# Nanobody recognition of a Dokdonia STAS domain-containing protein

The target, a STAS domain-containing protein from Dokdonia: MALQILECNGTFYITGKINSRTSNSFLTHFTHVLRKHEDEALTINIDKVSEIDRTGVETFKKLHTTATENQKEFSITGYGCKDIYYEFSYHKAA

The starting nanobody, numbered sequentially along its chain: DVQLQESGGGLVQAGGSLRLSCAASGSFRDFSIFGWWRQAPGKEREFVARIFTTGHTTLADSVKGRFTISIDSAENTLALQMNRLKPEDTAVYYCFAKHILRYWGQGTQVTVSS

Here is the predicted structure of the unmutated complex.
Amino acid sequence: MALQILECNGTFYITGKINSRTSNSFLTHFTHVLRKHEDEALTINIDKVSEIDRTGVETFKKLHTTATENQKEFSITGYGCKDIYYEFSYHKAA
Amino acid sequence: DVQLQESGGGLVQAGGSLRLSCAASGSFRDFSIFGWWRQAPGKEREFVARIFTTGHTTLADSVKGRFTISIDSAENTLALQMNRLKPEDTAVYYCFAKHILRYWGQGTQVTVSS
Repeated sequence: MALQILECNGTFYITGKINSRTSNSFLTHFTHVLRKHEDEALTINIDKVSEIDRTGVETFKKLHTTATENQKEFSITGYGCKDIYYEFSYHKAA
Repeated sequence: DVQLQESGGGLVQAGGSLRLSCAASGSFRDFSIFGWWRQAPGKEREFVARIFTTGHTTLADSVKGRFTISIDSAENTLALQMNRLKPEDTAVYYCFAKHILRYWGQGTQVTVSS
């Protein structure tokens, strides 16, 4: 199933799965958004994302890196696949 | 968790200056973006300024030329120098630190009297 992407008020709403089958398309799309838009931030809402696997997590990390290189903020909002927030939480290393 | 604490807020006459500071309990090296947002009564929180660890800064149009953002990574402090303050700058100012997730301070009140 392809990802559905809807922009509303500057936030991009994703429906579907972010995994090995969709991650290249997802990354290509948002890399283009980061380069074309005048906005200084990219916000992605994951309320309707049903799956984010490890490939999906790595894709979000790549988007953050790409956004920083283009002097833009990348943010995730919503309560979809909550496990992704643990991957990005601040932790003091033991 | 990181804890952020703002300081330097207060009451100032229009045309005056204030310098806000933000200190972190953790290390700034774990984050890539720092900045300030503000919230006036009855309004949504609005962007004021950000600084990337690469050195790039961005300021809101309403504060360009008046505000300067800076960071001291050795001291784990973020600063906002606010000059030529206007009554419209009255708000609670929140610092933030961010990698992908954003962490907020508690806020400090800035009141600019006419």

However plausible, the structures and binding effects described here were computed, not measured.

## CDR2 and CDR3 beside the target's helices and strand

The first variant changed the binder's F to Y at position 52 and H to N at position 99, and predicted binding was reduced. In the starting design, F52 of CDR2 lay against the target's T68, Q71 and K72, while H99 of CDR3 rested on the target's H64. The variant could not be placed reliably on the target, so its contacts were unknown.

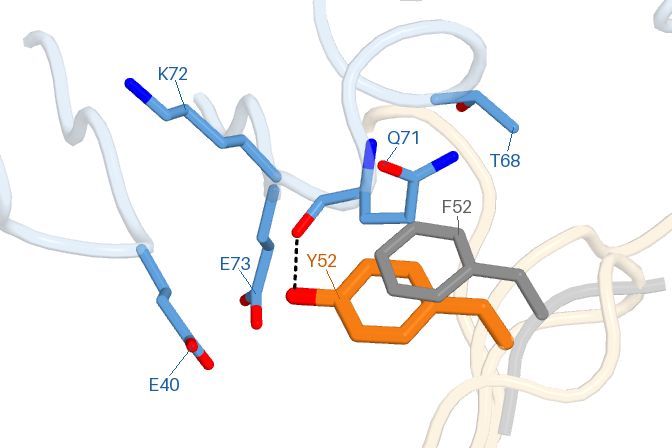
F to Y at position 52 (old side chain gray, new orange), with target residues T68, Q71 and K72 in blue. The close-ups each come from a single predicted structure, whose polar contacts are dashed; the description keeps to bonds found in a majority of the models.

Combining F to Y at position 52 with H to R at position 99 and L to Y at position 101 gave a far poorer predicted binder than the start. The binder's L101 had nestled against the target's Y85, F88 and S89. That largely aromatic patch may suit a compact aliphatic group better than tyrosine, although no dependable model of the variant showed this.

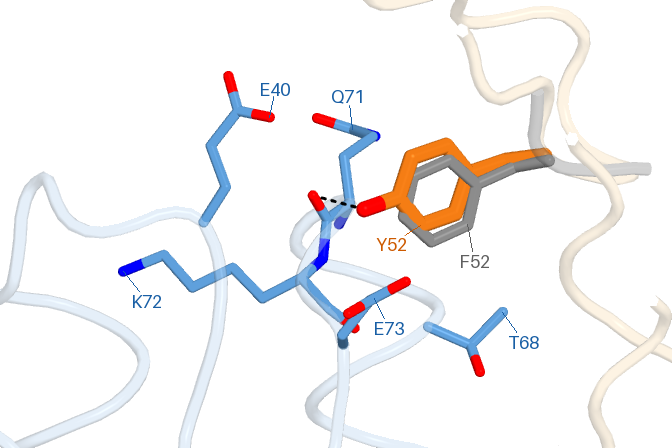
F to Y at position 52, with target residues E40, T68, Q71, K72 and E73.

With F to Y at position 52 and K to R at position 98, predicted binding was again greatly reduced. K98 of CDR3 had lain along the target's E73 and hydrogen-bonded to the backbone of target F74. Arginine kept the charge in a broader group, but its placement was uncertain, and its effect could not be separated from the tyrosine's.

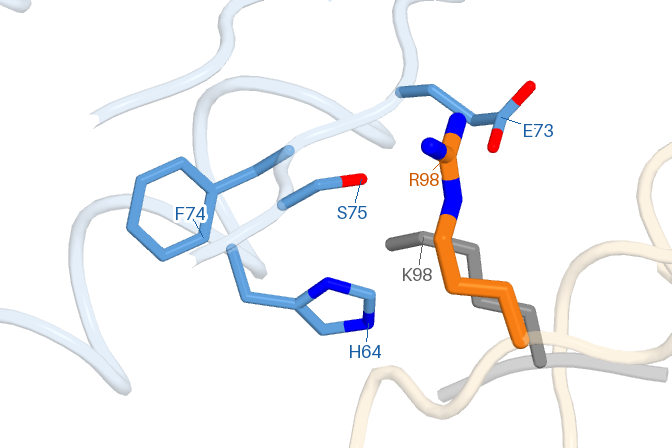
K to R at position 98, overlaid on the earlier pose beside target E73 and F74.

A single mutation, I to Y at position 100, reduced predicted binding. I100 of CDR3 had fitted among the target's H64, F74, I76 and F88, a mostly hydrophobic site between helices and strand. The larger ring was disfavored in this sequence, but no reliable complex emerged to explain why.

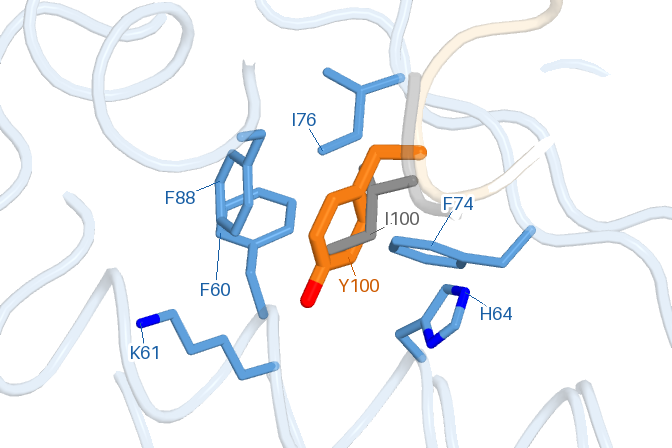
I to Y at position 100, among target H64, F74, I76 and F88.

## Contacts around the target's H64, E73 and Y90

Changing S to G at position 32, R to K at position 102 and Y to R at position 103 made a poorer predicted binder than the start. The binder's S32 had hydrogen-bonded to target H64, its R102 had formed a salt bridge with target E73, and its Y103 had engaged target Y90 through packing and a hydrogen bond to the backbone. The new contacts were unresolved, but losing the serine hydroxyl or the aromatic ring may have mattered.

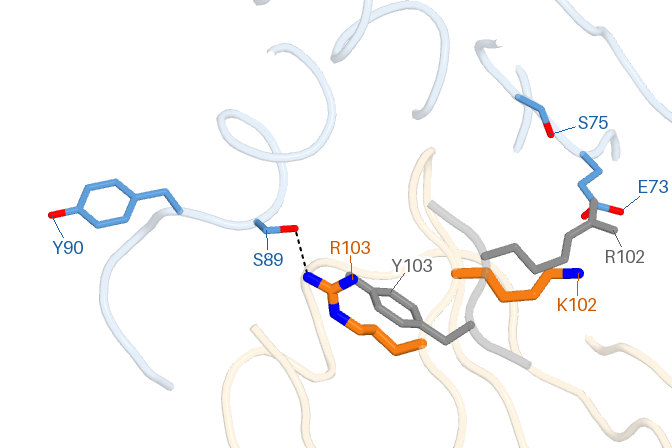
Y to R at position 103 and R to K at position 102, near target E73 and Y90.

H to R at position 99, together with I to L at position 100, also reduced predicted binding. Both original residues had touched the target's H64. Leucine preserved hydrophobicity but moved the branch point, and arginine replaced a ring with a long cation. Without a trustworthy model, neither could be singled out.

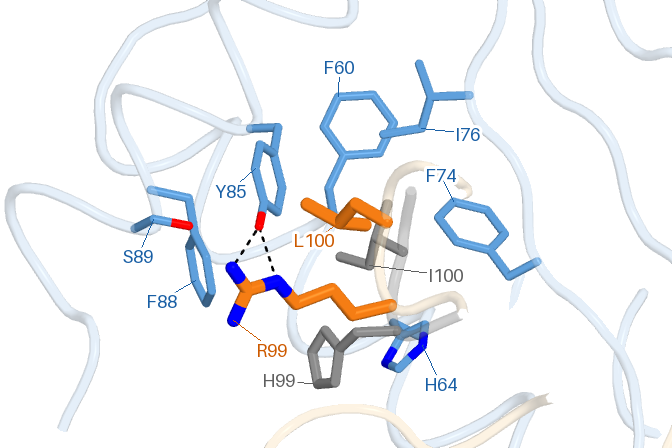
I to L at position 100 and H to R at position 99, with target H64, F74 and F88.

The next variant carried F to L at position 31, R to N at position 50 and L to F at position 101, and was a poorer predicted binder. The binder's F31 had leaned on target Y90, its L101 had met the aromatic patch, and its R50 had formed salt bridges with target E40 and E73. Neutral asparagine could not supply that charge pairing, a plausible cost, though the new arrangement was uncertain.

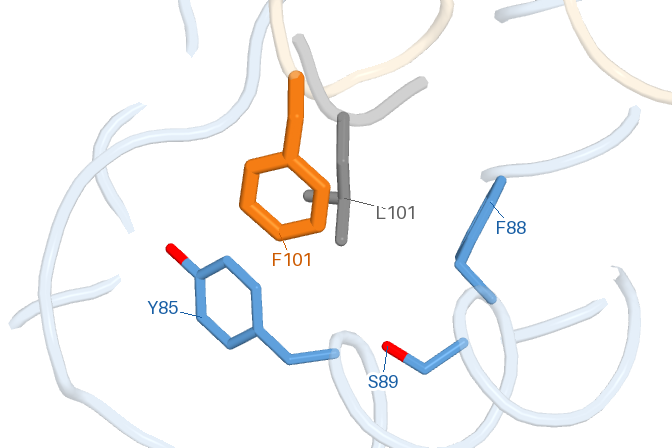
L to F at position 101, beside target Y85, F88 and S89.

After F to L at position 52 and K to W at position 98, predicted binding was sharply reduced. These mutations removed the ring beside the target's Q71 and K72 and introduced a bulky indole where lysine had met target E73 and F74. Crowding at the strand was possible, but the variant found no convincing orientation.

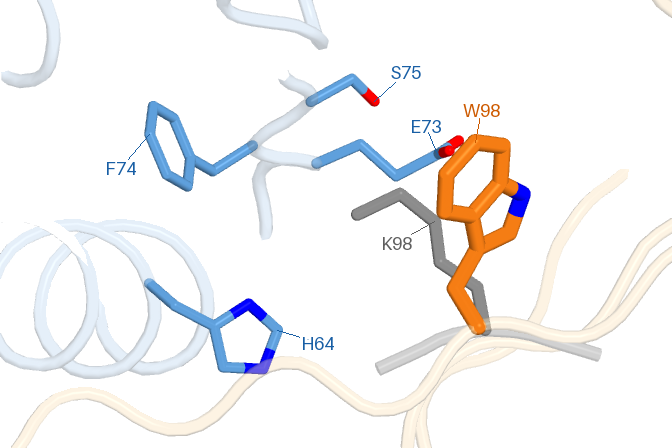
K to W at position 98, overlaid on the earlier pose near target E73, F74 and S75.

I to T at position 33, L to P at position 101 and R to N at position 102 produced a much poorer predicted binder. The binder's I33 and R102 had both contacted target E73. Loss of the salt bridge, or distortion of CDR3 by proline, might have contributed, although the resulting geometry was undetermined.

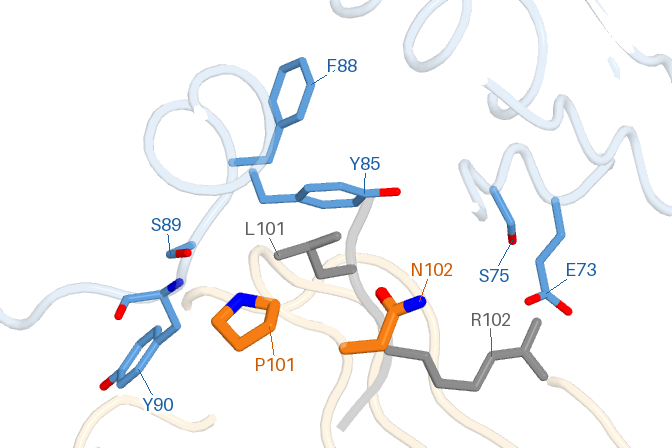
L to P at position 101 and R to N at position 102, overlaid on the earlier pose with target E73, Y85 and F88.

When H to Q at position 99 and I to L at position 100 accompanied R to N at position 102, predicted binding was reduced. The variant gave up the same positive partner for target E73 while altering residues that had met target H64. Its placement was too doubtful to distinguish these effects.

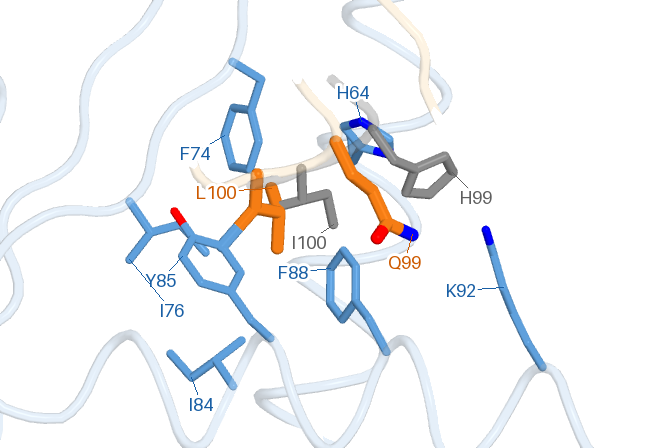
I to L at position 100 and H to Q at position 99, near target H64, I76 and F88.

## CDR1 and the neighboring loops

The mutations S to G at position 32 and I to Q at position 33 yielded a poorer predicted binder than the start. Glycine lacked the hydroxyl available to target H64, and glutamine made the residue beside target E73 polar and flexible. Either might have loosened CDR1, but the new contacts could not be assigned.

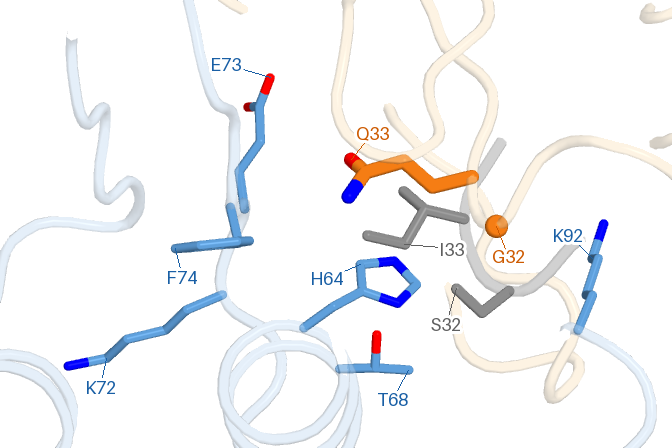
I to Q at position 33 and S to G at position 32, with target H64 and E73.

On its own, I to V at position 33 reduced predicted binding. Isoleucine had pressed against the target's E73, and valine was shorter by one carbon. No reliable structure was obtained, but the result suggested that close nonpolar packing mattered even beside a charged residue.

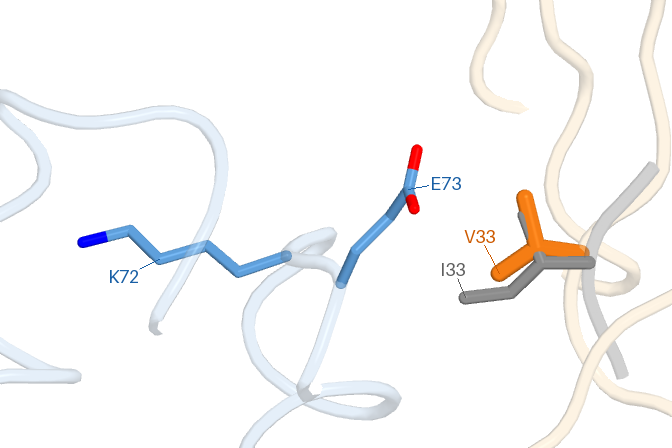
I to V at position 33, beside target K72 and E73.

With S to Y at position 27, F to L at position 31 and H to L at position 56, predicted binding was greatly reduced. The binder's S27 had only grazed target Y90 and K92, whereas its F31 and H56 had rested on target Y90 and Q71, respectively. Losing those rings may have been costly, though the variant's fit was unresolved. The starting sequence remained the best design so far.

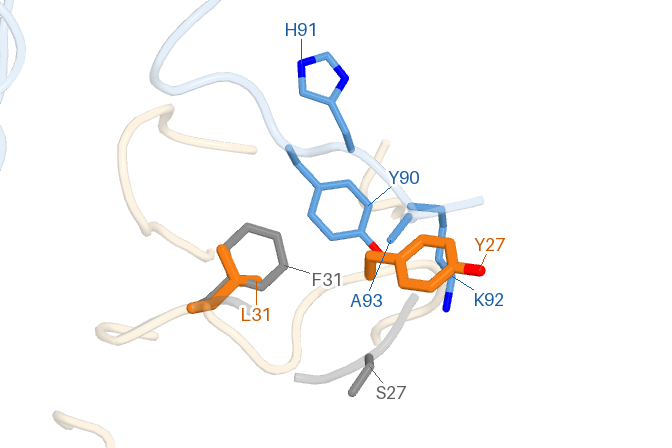
S to Y at position 27 and F to L at position 31, overlaid on the earlier pose near target Y90 to A93.

Pairing S to Y at position 27 with K to L at position 98 improved predicted binding. The binder's Y27 reached target H91 and A93, and its L98 lay against target E73 and S75. The lysine's hydrogen bond disappeared, as did those from binder T58 to target E40 and binder Y103 to target Y90, but binder I100 gained a backbone-to-backbone hydrogen bond with target I76. Leucine may have let CDR3 settle against the strand without burying a charge, although neither mutation was tested alone. Both were carried forward.

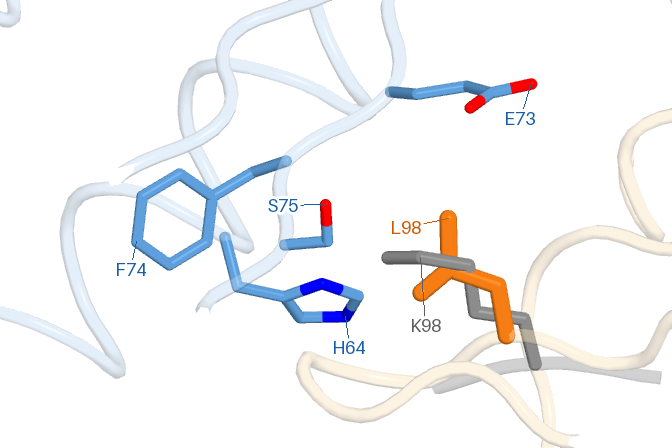
K to L at position 98, with target E73, F74 and S75.

## The CDR3 tip and its surroundings

On this new background, G to F at position 26, F to V at position 52 and I to V at position 100 gave a far poorer predicted binder. The binder's G26 had made no steady contact, while its F52 had covered target Q71 and K72 and its I100 had occupied the hydrophobic site. The smaller valines may have left gaps, but no dependable complex confirmed this.

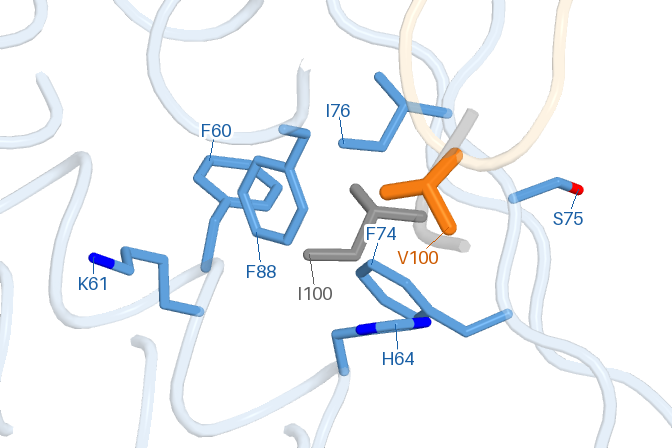
I to V at position 100, among target H64, F74, I76 and F88.

I to Y at position 100 was then made in the best design so far, and predicted binding was improved. The tyrosine retained the backbone bond to target I76 and the packing against target H64, I76 and F88, while trading target F74 for K61. Hydrogen bonds also formed from binder D30 and Y103 to target Y90, and from the binder's H99 backbone to target H64. The same mutation had been unfavorable in the starting sequence, so its value apparently depended on binder Y27, L98 or both, perhaps through the seating of CDR3. It was kept.

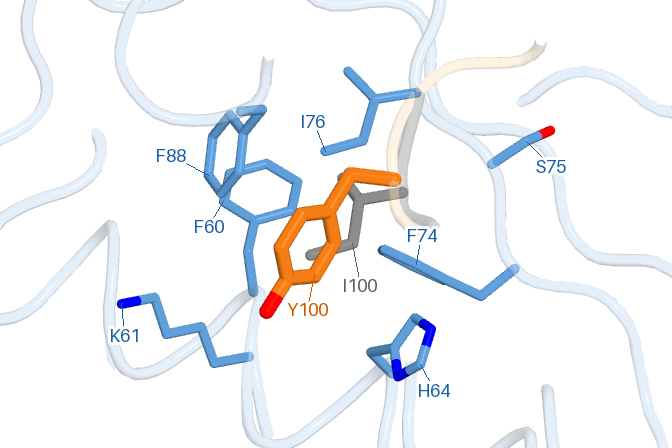
I to Y at position 100, with target K61, H64, I76 and F88.

T to I at position 57, Y to L at position 100 and L to F at position 101 together reduced predicted binding greatly. Binder position 57 made no lasting contact in either form. The binder's L100 kept the backbone bond but exchanged target K61 and F88 for F60, F74 and Y85, while its F101 left target F88 and S89 for C81 and K82. Binder V2 and D30 also lost hold of target Y90, suggesting that repacking the tip had disturbed the interface farther away.

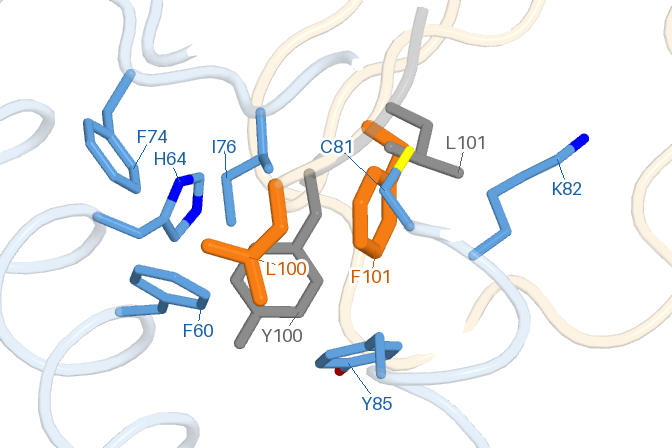
Y to L at position 100 and L to F at position 101, near target F60, I76, C81, K82 and Y85.

H to F at position 56 left predicted binding essentially unchanged. Either ring rested on the target's Q71, suggesting that histidine's polar atoms were dispensable there. Binder Y100 gained contact with target F74 without evident benefit, and the variant was not adopted.

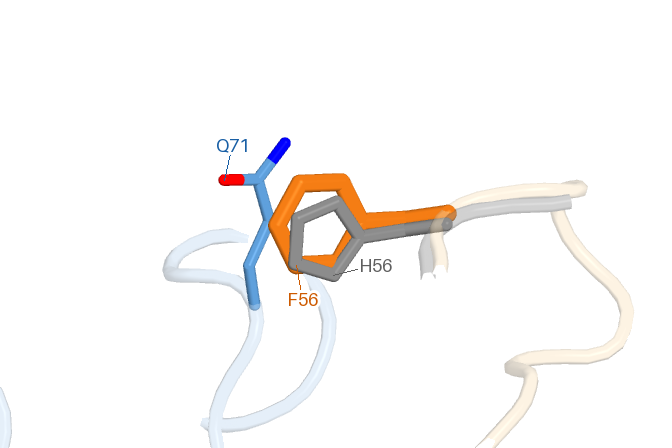
H to F at position 56, beside target Q71.

Combining H to F at position 56 with F to Y at position 96 and L to I at position 101 made a better predicted binder. The binder's F56 again met target Q71, and its Y100 again reached target F74. In CDR3, F96 had scarcely brushed target E73, whereas Y96 both lay against it and hydrogen-bonded to it. Binder I101 retained target Y85, F88 and S89 but lost leucine's contact with target I76. A hydroxyl suited to the glutamate offered a plausible explanation, though its contribution was not isolated. All three mutations were retained.

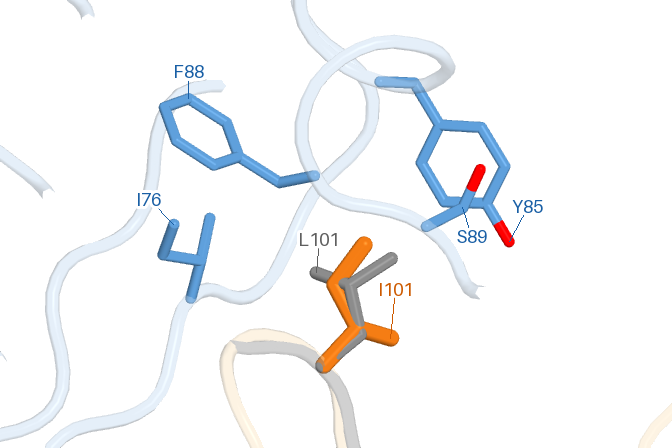
L to I at position 101, with target I76, Y85, F88 and S89.

## The interface as a whole

This last variant was the best overall, a far better predicted binder than the start, with a confidently modelled interface. It carried the new residues Y27, F56, Y96, L98, Y100 and I101.

Its sequence: DVQLQESGGGLVQAGGSLRLSCAASGYFRDFSIFGWWRQAPGKEREFVARIFTTGFTTLADSVKGRFTISIDSAENTLALQMNRLKPEDTAVYYCYALHYIRYWGQGTQVTVSS

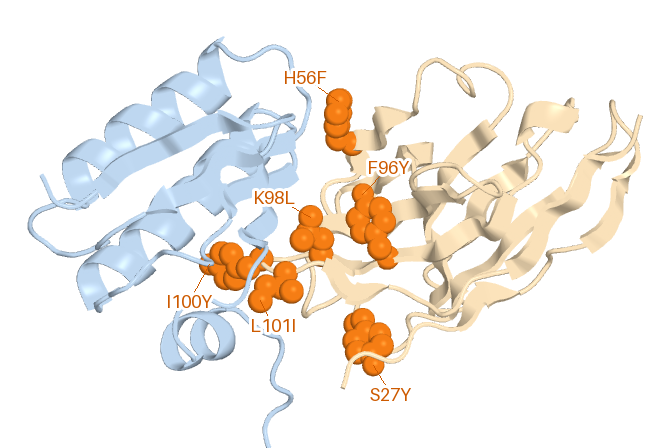
The final complex, with the target pale blue, the binder pale orange and side chains that differ from the start as orange spheres.

The predictions favored a CDR3 whose backbone paired with target I76, with leucine at position 98, tyrosine at 100 and a branched aliphatic residue at 101 against target Y85 and F88. Tyrosine at 100 helped only once binder Y27 and L98 were present. Around target E73, the preferred binder offered arginines at 50 and 102, a hydrogen-bonding tyrosine at 96 and isoleucine at 33. Its S32 and H99 supplied polar partners for target H64, its aromatic residues at 27, 31 and 103 joined V2 and D30 around target Y90, and its rings at 52 and 56 covered target Q71.

The predictions argued against shortening binder I33. They also disfavored replacing its F52 or F31, removing the arginines at 50 or 102, putting arginine or tryptophan at 98, and putting an aromatic residue or proline at 101, although these cautions rested on variants with several mutations at once.